# What Makes a Better Binder? Questions on a Nanobody Interface

The target is the Immunity protein 63 domain-containing protein from Desulfuromonadales.

Target sequence: MTAQSTVSPLLKGLDKSAFHIGSLDDEVRVDKLCTDLLKHLLQHLTKQNGLEPERAGELCHGADYFLREFIIGDRQANIFLVDADQVRQFAGHWYIIRTLEPNRAELGDILDGVATCYAFLNKQRLVSDQKAAEVAKACNDLDYYAARIESFWAIENGGFDRWRAECPLDEPGPA

Starting nanobody, the first baseline: DVQLQASGGGSVQAGGSLRLSCVASQNIKGFFGIGWYRQVPGSQRERVALILFGFPFYAGSVEGRFTISRDNAKNSIYLQMNNLKPEDSAVYYCRASLFTKYWGQGTQVTVSS

Co-folded model of the target and the binder:
């Protein structure tokens, strides 16, 4: 262990199975746990990485939106089991149909936050190197997602089924 | 669309105190960031105090003298300003943040020697 090790004492011994959602009560509890986790990310970014507080807040907000609204709220899934497909379904489908004015800049900010969050979880040894890399790669595909936004606005008679089939959104599973 | 109404500015002598208030037109509980900025004519707007995910952050020049707080039940954001100095004179703006950043109209603070 070096003087530069920054594993948060509050995250040591974190029980990842506590983020499992099998009921509405679980969803409420996990939502709060996720909020607390993101507070640790904010402190990490500002205190250990020296990031300006406003930028750190923006990154945490992007991660929060993906995790609490999509993964927890819509998918009822464990945030530690997120993979590249779920990032793609969020950015290439769910975000676009659920946002009043979807746009590249906002989506890019959200995905920066998601990638930052999973890099942090990897640094805390809560997700594998492979998972963090897969999430980051999916987050970097912004040109594809921007093209999905443009094609959404260009949909004409009967085109929605074709549009959604290109990047399908899986049915949410029971938690 | 969120509207913010700032108030509580005024004139005080150095060493005095003021309390700024900012009332939002809707519930601010879900906003990840709230804060106060200030601007002197001819300068860029600068950060004074923020609450981000429940954590307060202060500009070095005001740390220890200013306190930011929120009252979600009243949809309100506050800035308690103590031991005011002439260099604190500015128009103060409140801000609330989601993906869109919402600004209040400013309130003037003037601190005389």
């Amino acid at each position: 262990m070096t003087a530069q090790s920054t594993v948060s004492p509050l995250l040591k011994g974190l029980d990842k199975s506590a983020f499992h959602i099998g009921s509405l009560d679980d969803e409420v509890r996990v939502d709060k746990l996720c909020t607390d986790l993101l507070k640790h990310l904010l402190q990490h970014l500002t205190k250990q990485n020296g990031l300006e507080p406003e930028r750190a807040g923006e990154l945490c907000h992007g991660a929060d939106y993906f995790l609490r609204e999509f993964i927890i709220g819509d998918r009822q899934a464990n945030i530690f089991l997120v993979d590249a497909d779920q990032v793609r379904q969020f950015a290439g489908h769910w975000y676009i149909i659920r946002t009043l004015e979807p746009n590249r800049a906002e989506l890019g900010d959200i995905l920066d936050g998601v990638a930052t969050c999973y890099a942090f979880l990897n640094k805390q040894r809560l997700v594998s190197d492979q998972k963090a890399a897969e999430v980051a790669k999916a987050c970097n595909d912004l040109d594809y997602y921007a093209a999905r936004i443009e094609s959404f606005w260009a949909i004409e008679n009967g085109g929605f089924d074709r549009w959604r089939a290109e990047c399908p959104l899986d049915e949410p599973g029971p938690a | 669309d969120v509207q913010l109404q700032a108030s509580g500015g005024g004139s005080v002598q150095a060493g005095g105190s003021l309390r700024l208030s900012c009332v939002a037109s809707q519930n601010i509980k879900g906003f990840f960031g709230i804060g106060w900025y200030r601007q002197v004519p001819g300068s860029q707007r600068e950060r004074v105090a923020l609450i981000l995910f429940g954590f307060p952050f202060y500009a070095g020049s005001v740390e220890g003298r200013f306190t930011i707080s929120r009252d979600n039940a009243k949809n309100s954001i506050y800035l308690q300003m103590n031991n005011l100095k002439p260099e604190d004179s500015a128009v103060y703006y409140c801000r609330a943040s989601l993906f869109t950043k919402y600004w209040g109209q400013g309130t003037q603070v003037t601190v005389s020697s």

Everything said here about structure and binding is computed by a structural model; it is likely, but no experiment has verified it.

## Round 1

F99 sits in the binder's CDR3. What does the swap F99→W do, replacing one aromatic side chain with a larger one?

Prediction: The swap is inferior by the score, so the baseline keeps F99. In the baseline, F99 rests against H61, Y65, E106 and I110 of the target. With W99 the model cannot settle on a reliable placement, so no new contacts can be read. A likely reason is size: tryptophan is bulkier than phenylalanine and may not fit the space among these residues.

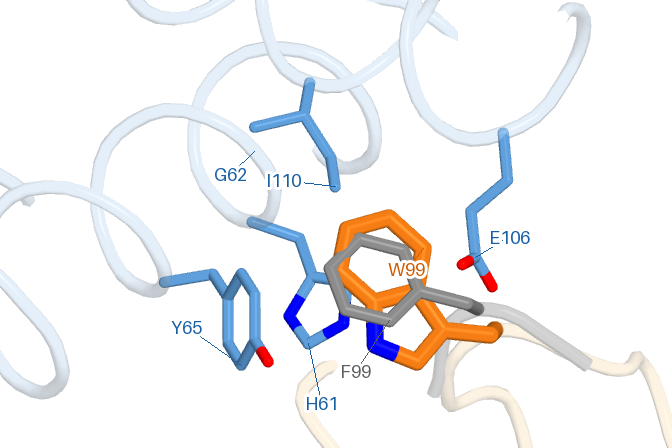
Close-up of F99→W with target residues H61, G62, Y65, E106 and I110; the old side chain is gray, the new one orange and the target's residues blue. The close-ups each come from a single predicted structure, whose polar contacts are dashed; some don't hold up in repeat predictions, and the text doesn't count them.

## Round 2

F57 belongs to CDR2. How does the baseline respond to F57→L, which keeps the side chain greasy but removes its ring?

Prediction: F57→L is predicted to bind worse, and F57 stays. The phenylalanine touches L42, T46 and P53 on the target. No dependable pose emerges for L57, so the loss cannot be traced to a particular contact. Leucine is smaller and not aromatic, so it probably fills this greasy patch less completely.

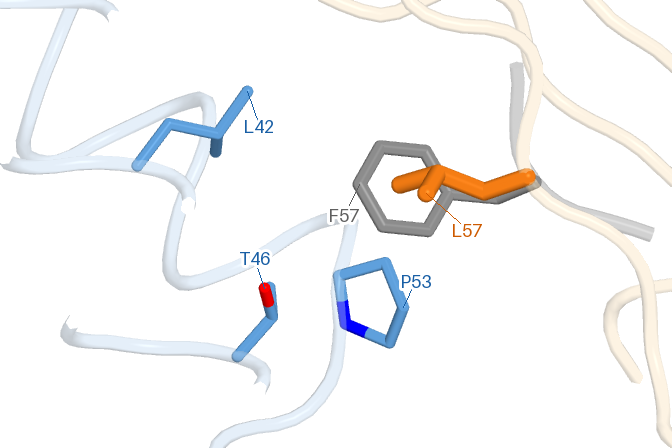
Close-up of F57→L with target residues L42, T46 and P53.

## Round 3

The same CDR2 position can be given a branched aliphatic side chain instead. What happens with F57→I?

Prediction: This swap is predicted to be harmful, and the baseline is unchanged. F57's contacts with the target's L42, T46 and P53 are again the ones at stake, and again the model gives no trustworthy position for the replacement. Isoleucine, like leucine, is greasy but lacks the ring, which suggests that hydrophobicity alone is not enough at position 57.

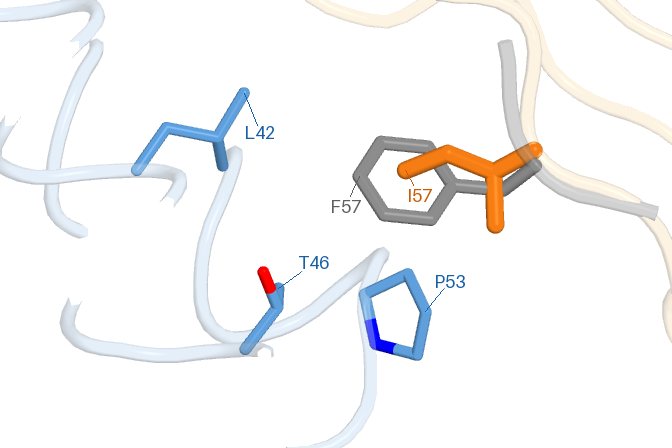
Close-up of F57→I with target residues L42, T46 and P53.

## Round 4

L52 is another CDR2 residue. Would an aromatic ring serve better here, through L52→F?

Prediction: By the score, L52→F is inferior, so L52 remains in the baseline. The leucine lies against the target's P53, a small hydrophobic contact. F52 has no confidently modelled position. The larger, flat ring may simply be too big for a spot that leucine already suits.

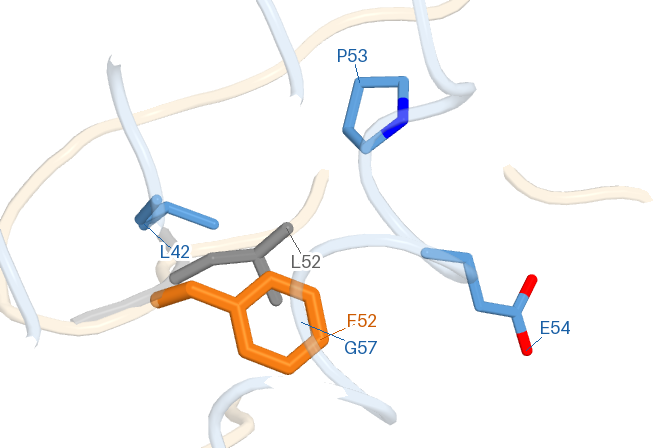
Close-up of L52→F with target residues L42, P53, E54 and G57.

## Round 5

F55 is also in CDR2. What is the effect of F55→I, trading an aromatic side chain for a smaller, branched one?

Prediction: The design with I55 is far superior by the score and becomes the new baseline. Yet the side chain touches the same target residues as before: K39, L42 and Q43. Elsewhere, the binder's R95 loses its salt bridge with the target's E54, which would not be expected to help. The contact list therefore does not explain the large gain; perhaps a compact aliphatic group fits better here than a ring.

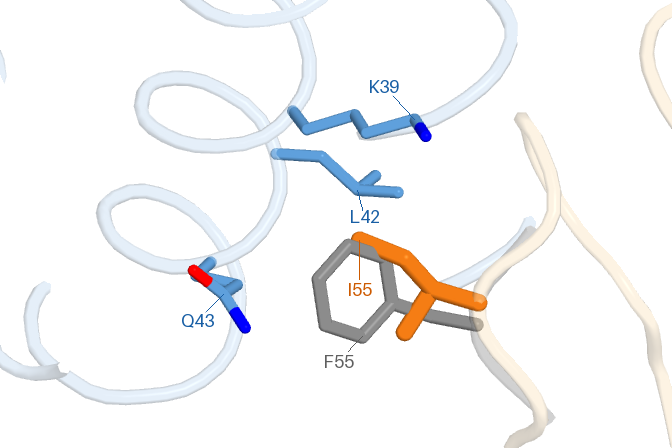
Close-up of F55→I with target residues K39, L42 and Q43.

## Round 6

With I55 now in the baseline, position 55 can be tested with a long, positively charged side chain. What does I55→R do?

Prediction: I55→R is predicted to bind worse, and the baseline keeps I55. The isoleucine's contacts with K39, L42 and Q43 shrink to a faint touch on Q43. Neighbors rearrange: the binder's L52 gains L42 and G57, while F53 gains L38 but loses G57 and H61, and F32 loses E58. Arginine carries the same charge as the target's K39, so repulsion, along with the lost greasy contact, is a plausible cause.

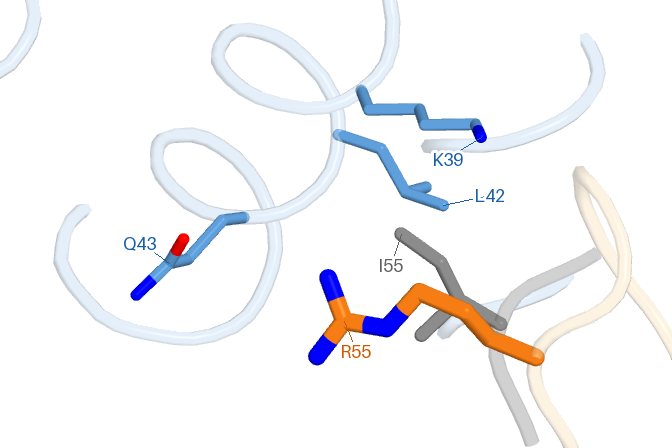
Close-up of I55→R with target residues K39, L42 and Q43.

## Round 7

L50 lies in CDR2. Does it matter if the same number of carbons is arranged differently, as in L50→I?

Prediction: The swap is predicted to be harmless, scoring about level with the baseline, which stays as it is. L50 leans on the target's E54; I50 makes only light contact with P53 and E54. The two side chains are alike in size and greasiness, which may be why so little changes.

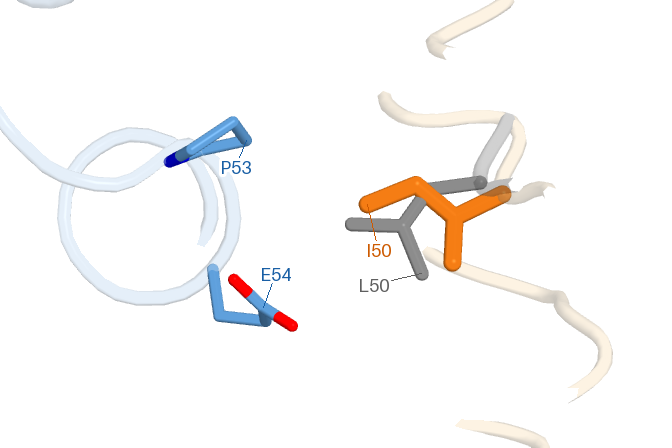
Close-up of L50→I with target residues P53 and E54.

## Round 8

Position 52 can also take a ring that carries a hydroxyl group. How does L52→Y fare?

Prediction: It is far inferior by the score, and L52 is retained. The leucine's contact with the target's P53 has no readable replacement, because the model finds no convincing arrangement for Y52. As with phenylalanine at this position, bulk is a likely problem, and tyrosine adds a polar group where the known contact is hydrophobic.

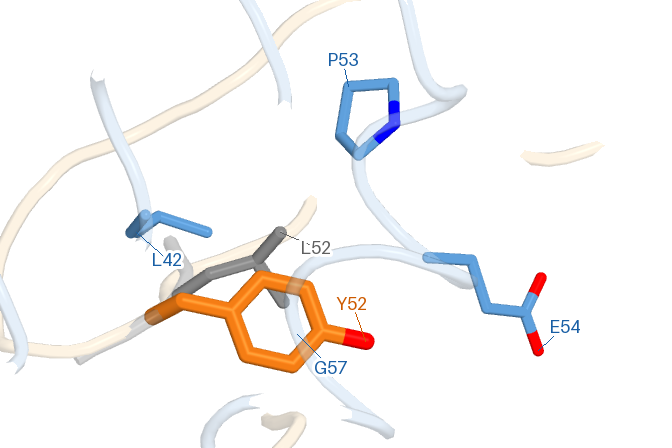
Close-up of L52→Y with target residues L42, P53, E54 and G57.

## Round 9

F32 is in CDR1. What follows from F32→Y, which keeps the ring and adds a hydroxyl?

Prediction: F32→Y is predicted to bind far better, and Y32 joins I55 in the new baseline. F32 touches G57, E58 and H61 of the target; Y32 keeps G57 and H61 but gives up E58. The binder's K101, meanwhile, now packs against E58. Tyrosine's polarity may suit the surroundings of H61 and E58 better than a purely greasy ring, though these modest contact changes do not fully account for so large a gain.

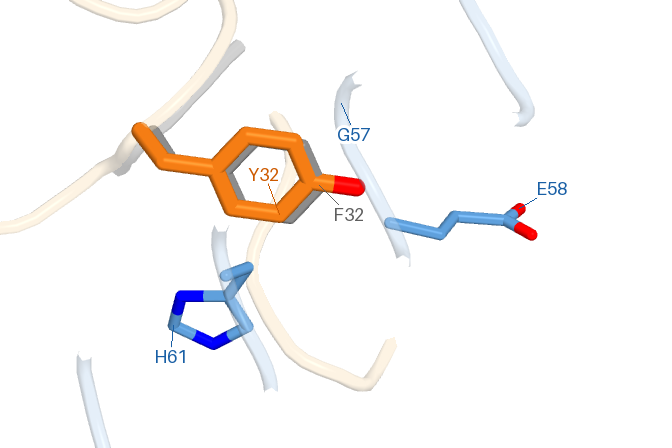
Close-up of F32→Y with target residues G57, E58 and H61.

## Round 10

Rings are not the only option at position 52. What does the aliphatic swap L52→I do in CDR2?

Prediction: There is next to no change by the score, so the baseline carries on with L52. I52 holds on to the target's P53 and adds L42, but the binder's F53 lets go of L42. The contact appears to pass from one binder residue to another. Isoleucine resembles leucine in size and character, consistent with the neutral result.

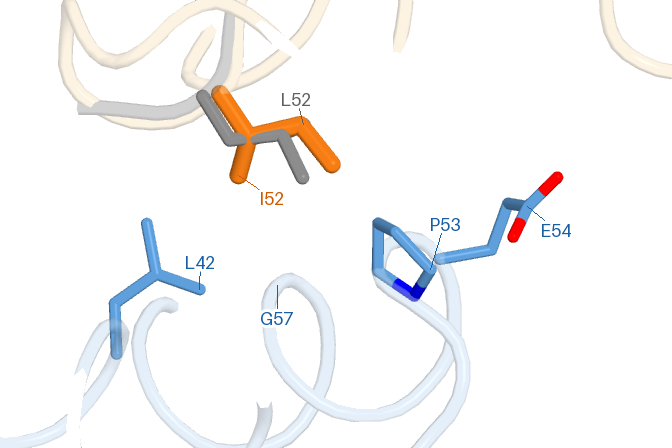
Close-up of L52→I with target residues L42, P53, E54 and G57.

## Round 11

F53 sits in the middle of CDR2's contact-making stretch. What if it becomes small and negatively charged, through F53→D?

Prediction: This swap is predicted to be very harmful, and F53 stays in the baseline. The phenylalanine reaches L42, C60, H61 and D64 on the target. For D53, the model offers no pose worth trusting. Aspartate gives up the greasy ring and brings a negative charge toward the target's own negative D64, so both effects probably count against it.

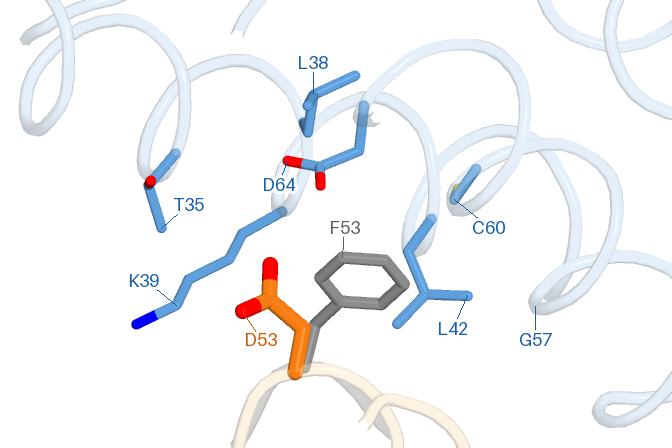
Close-up of F53→D with target residues T35, L38, K39, L42, G57, C60 and D64.

## Round 12

A gentler change at the same position is F53→Y. Does an added hydroxyl alter the result?

Prediction: F53→Y is predicted to bind about as well as the baseline, which is left alone. Y53 still touches C60, H61 and D64, and it gains a hydrogen bond to D64 while losing L42. A polar gain and a greasy loss may roughly cancel, with the aromatic ring preserved throughout.

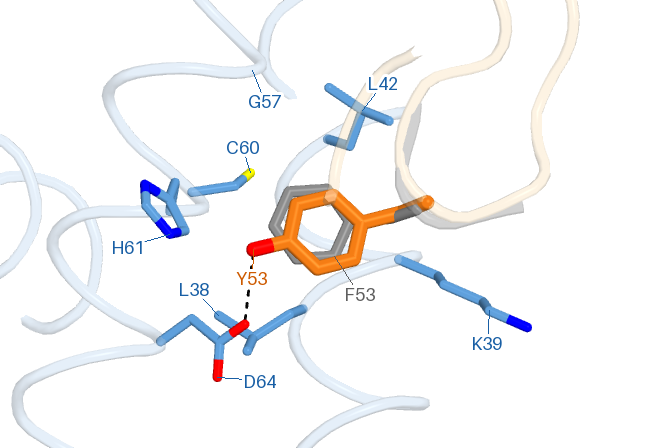
Close-up of F53→Y with target residues L38, K39, L42, G57, C60, H61 and D64.

## Round 13

The baseline now carries I55 and Y32. In this new setting, what does F57→L do?

Prediction: The swap is again inferior by the score, and F57 is kept. This time the contacts can be read: F57 touches L42, T46 and P53, while L57 retains only P53. The binder's L52 picks up L42, but L50 loses its contact with E54. The smaller, ringless side chain probably covers too little of the target, and the neighbor's new contact does not make up for it.

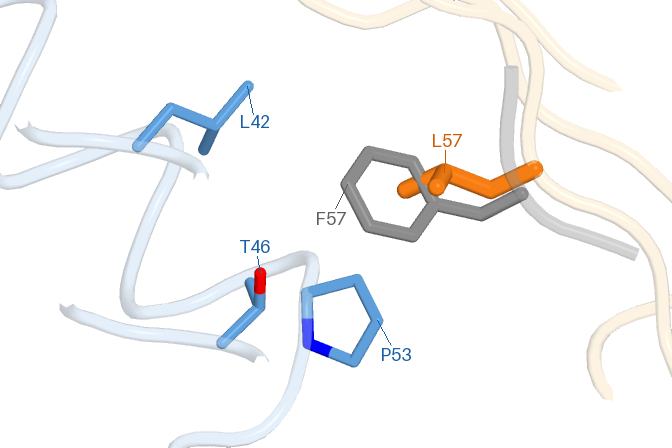
Close-up of F57→L with target residues L42, T46 and P53.

## Round 14

Position 55 can be tried with the largest aromatic side chain. What is the outcome of I55→W?

Prediction: I55→W is predicted to be harmful, so I55 remains. W55 touches the same three target residues as I55: K39, L42 and Q43. The contacts alone cannot explain the drop. Tryptophan's bulk is a reasonable suspect, since the compact isoleucine also scores better than phenylalanine here.

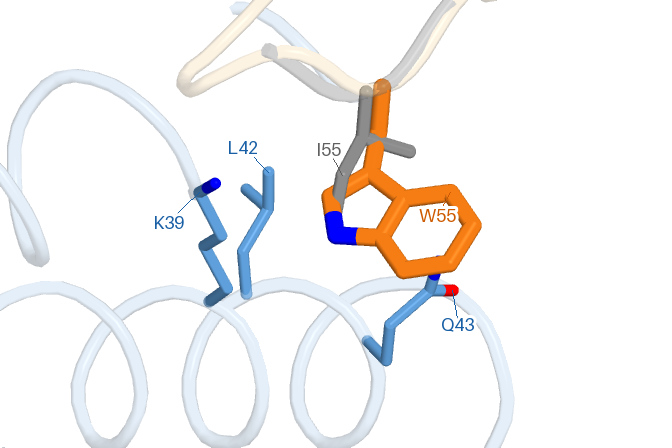
Close-up of I55→W with target residues K39, L42 and Q43.

## Round 15

Back in CDR3, position 99 can lose its ring while staying hydrophobic. How does F99→L compare?

Prediction: It is predicted to bind worse than the baseline, which keeps F99. L99 still meets H61, E106 and I110 on the target but no longer touches Y65. The binder's L52 gains L42, without rescuing the score. Losing an aromatic partner for Y65 is a plausible reason.

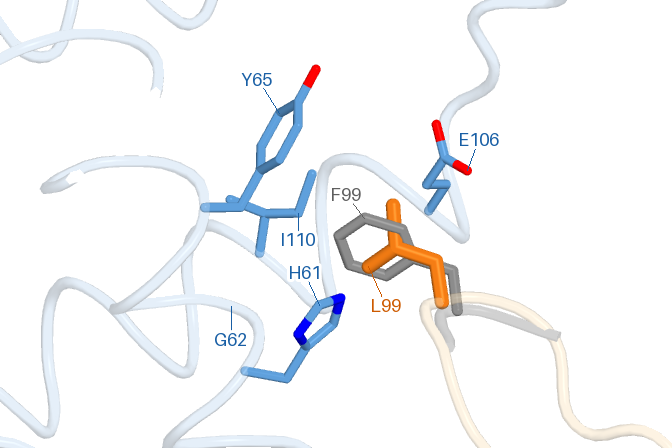
Close-up of F99→L with target residues H61, G62, Y65, E106 and I110.

## The final design

The overall best is the starting nanobody with two swaps, F55→I and F32→Y. It is predicted to bind far better than the start.

Final sequence: DVQLQASGGGSVQAGGSLRLSCVASQNIKGFYGIGWYRQVPGSQRERVALILFGIPFYAGSVEGRFTISRDNAKNSIYLQMNNLKPEDSAVYYCRASLFTKYWGQGTQVTVSS

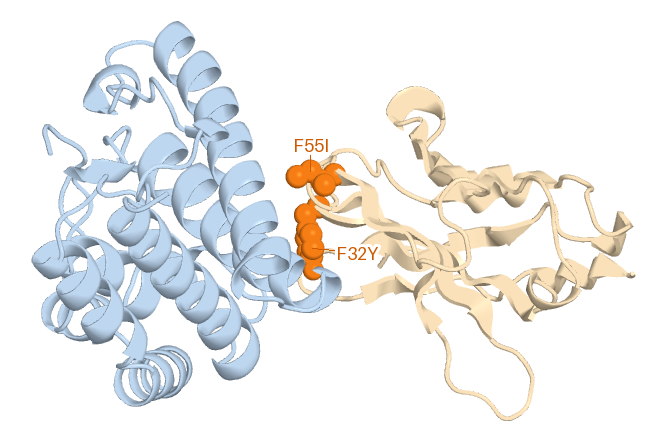
The whole final complex, with the target pale blue, the binder pale orange and the side chains that differ from the start shown as orange spheres.

## What this target wants from a binder

The predictions favor a mostly hydrophobic surface from CDR2, flanked by aromatic residues from CDR1 and CDR3 and by a few charged contacts.

Position 55 favors a compact aliphatic side chain against K39, L42 and Q43; large rings and a positive charge both score lower. Position 57 favors phenylalanine over leucine or isoleucine, and position 99 favors phenylalanine over both the larger tryptophan and the smaller leucine. At position 53 an aromatic side chain serves well, with or without a hydroxyl, while aspartate is strongly disfavored. Position 52 tolerates leucine or isoleucine but not the rings tried, and position 50 accepts either aliphatic. At position 32, tyrosine is favored over phenylalanine, though the reason is less certain.

The polar contacts are worth keeping, although no round tests them directly: the binder's Y37 hydrogen-bonds to E54, R47 forms salt bridges with E52 and E54, and K101 forms one with E58. They suggest that positive charge suits this acidic edge of the target, just as it seems out of place beside K39.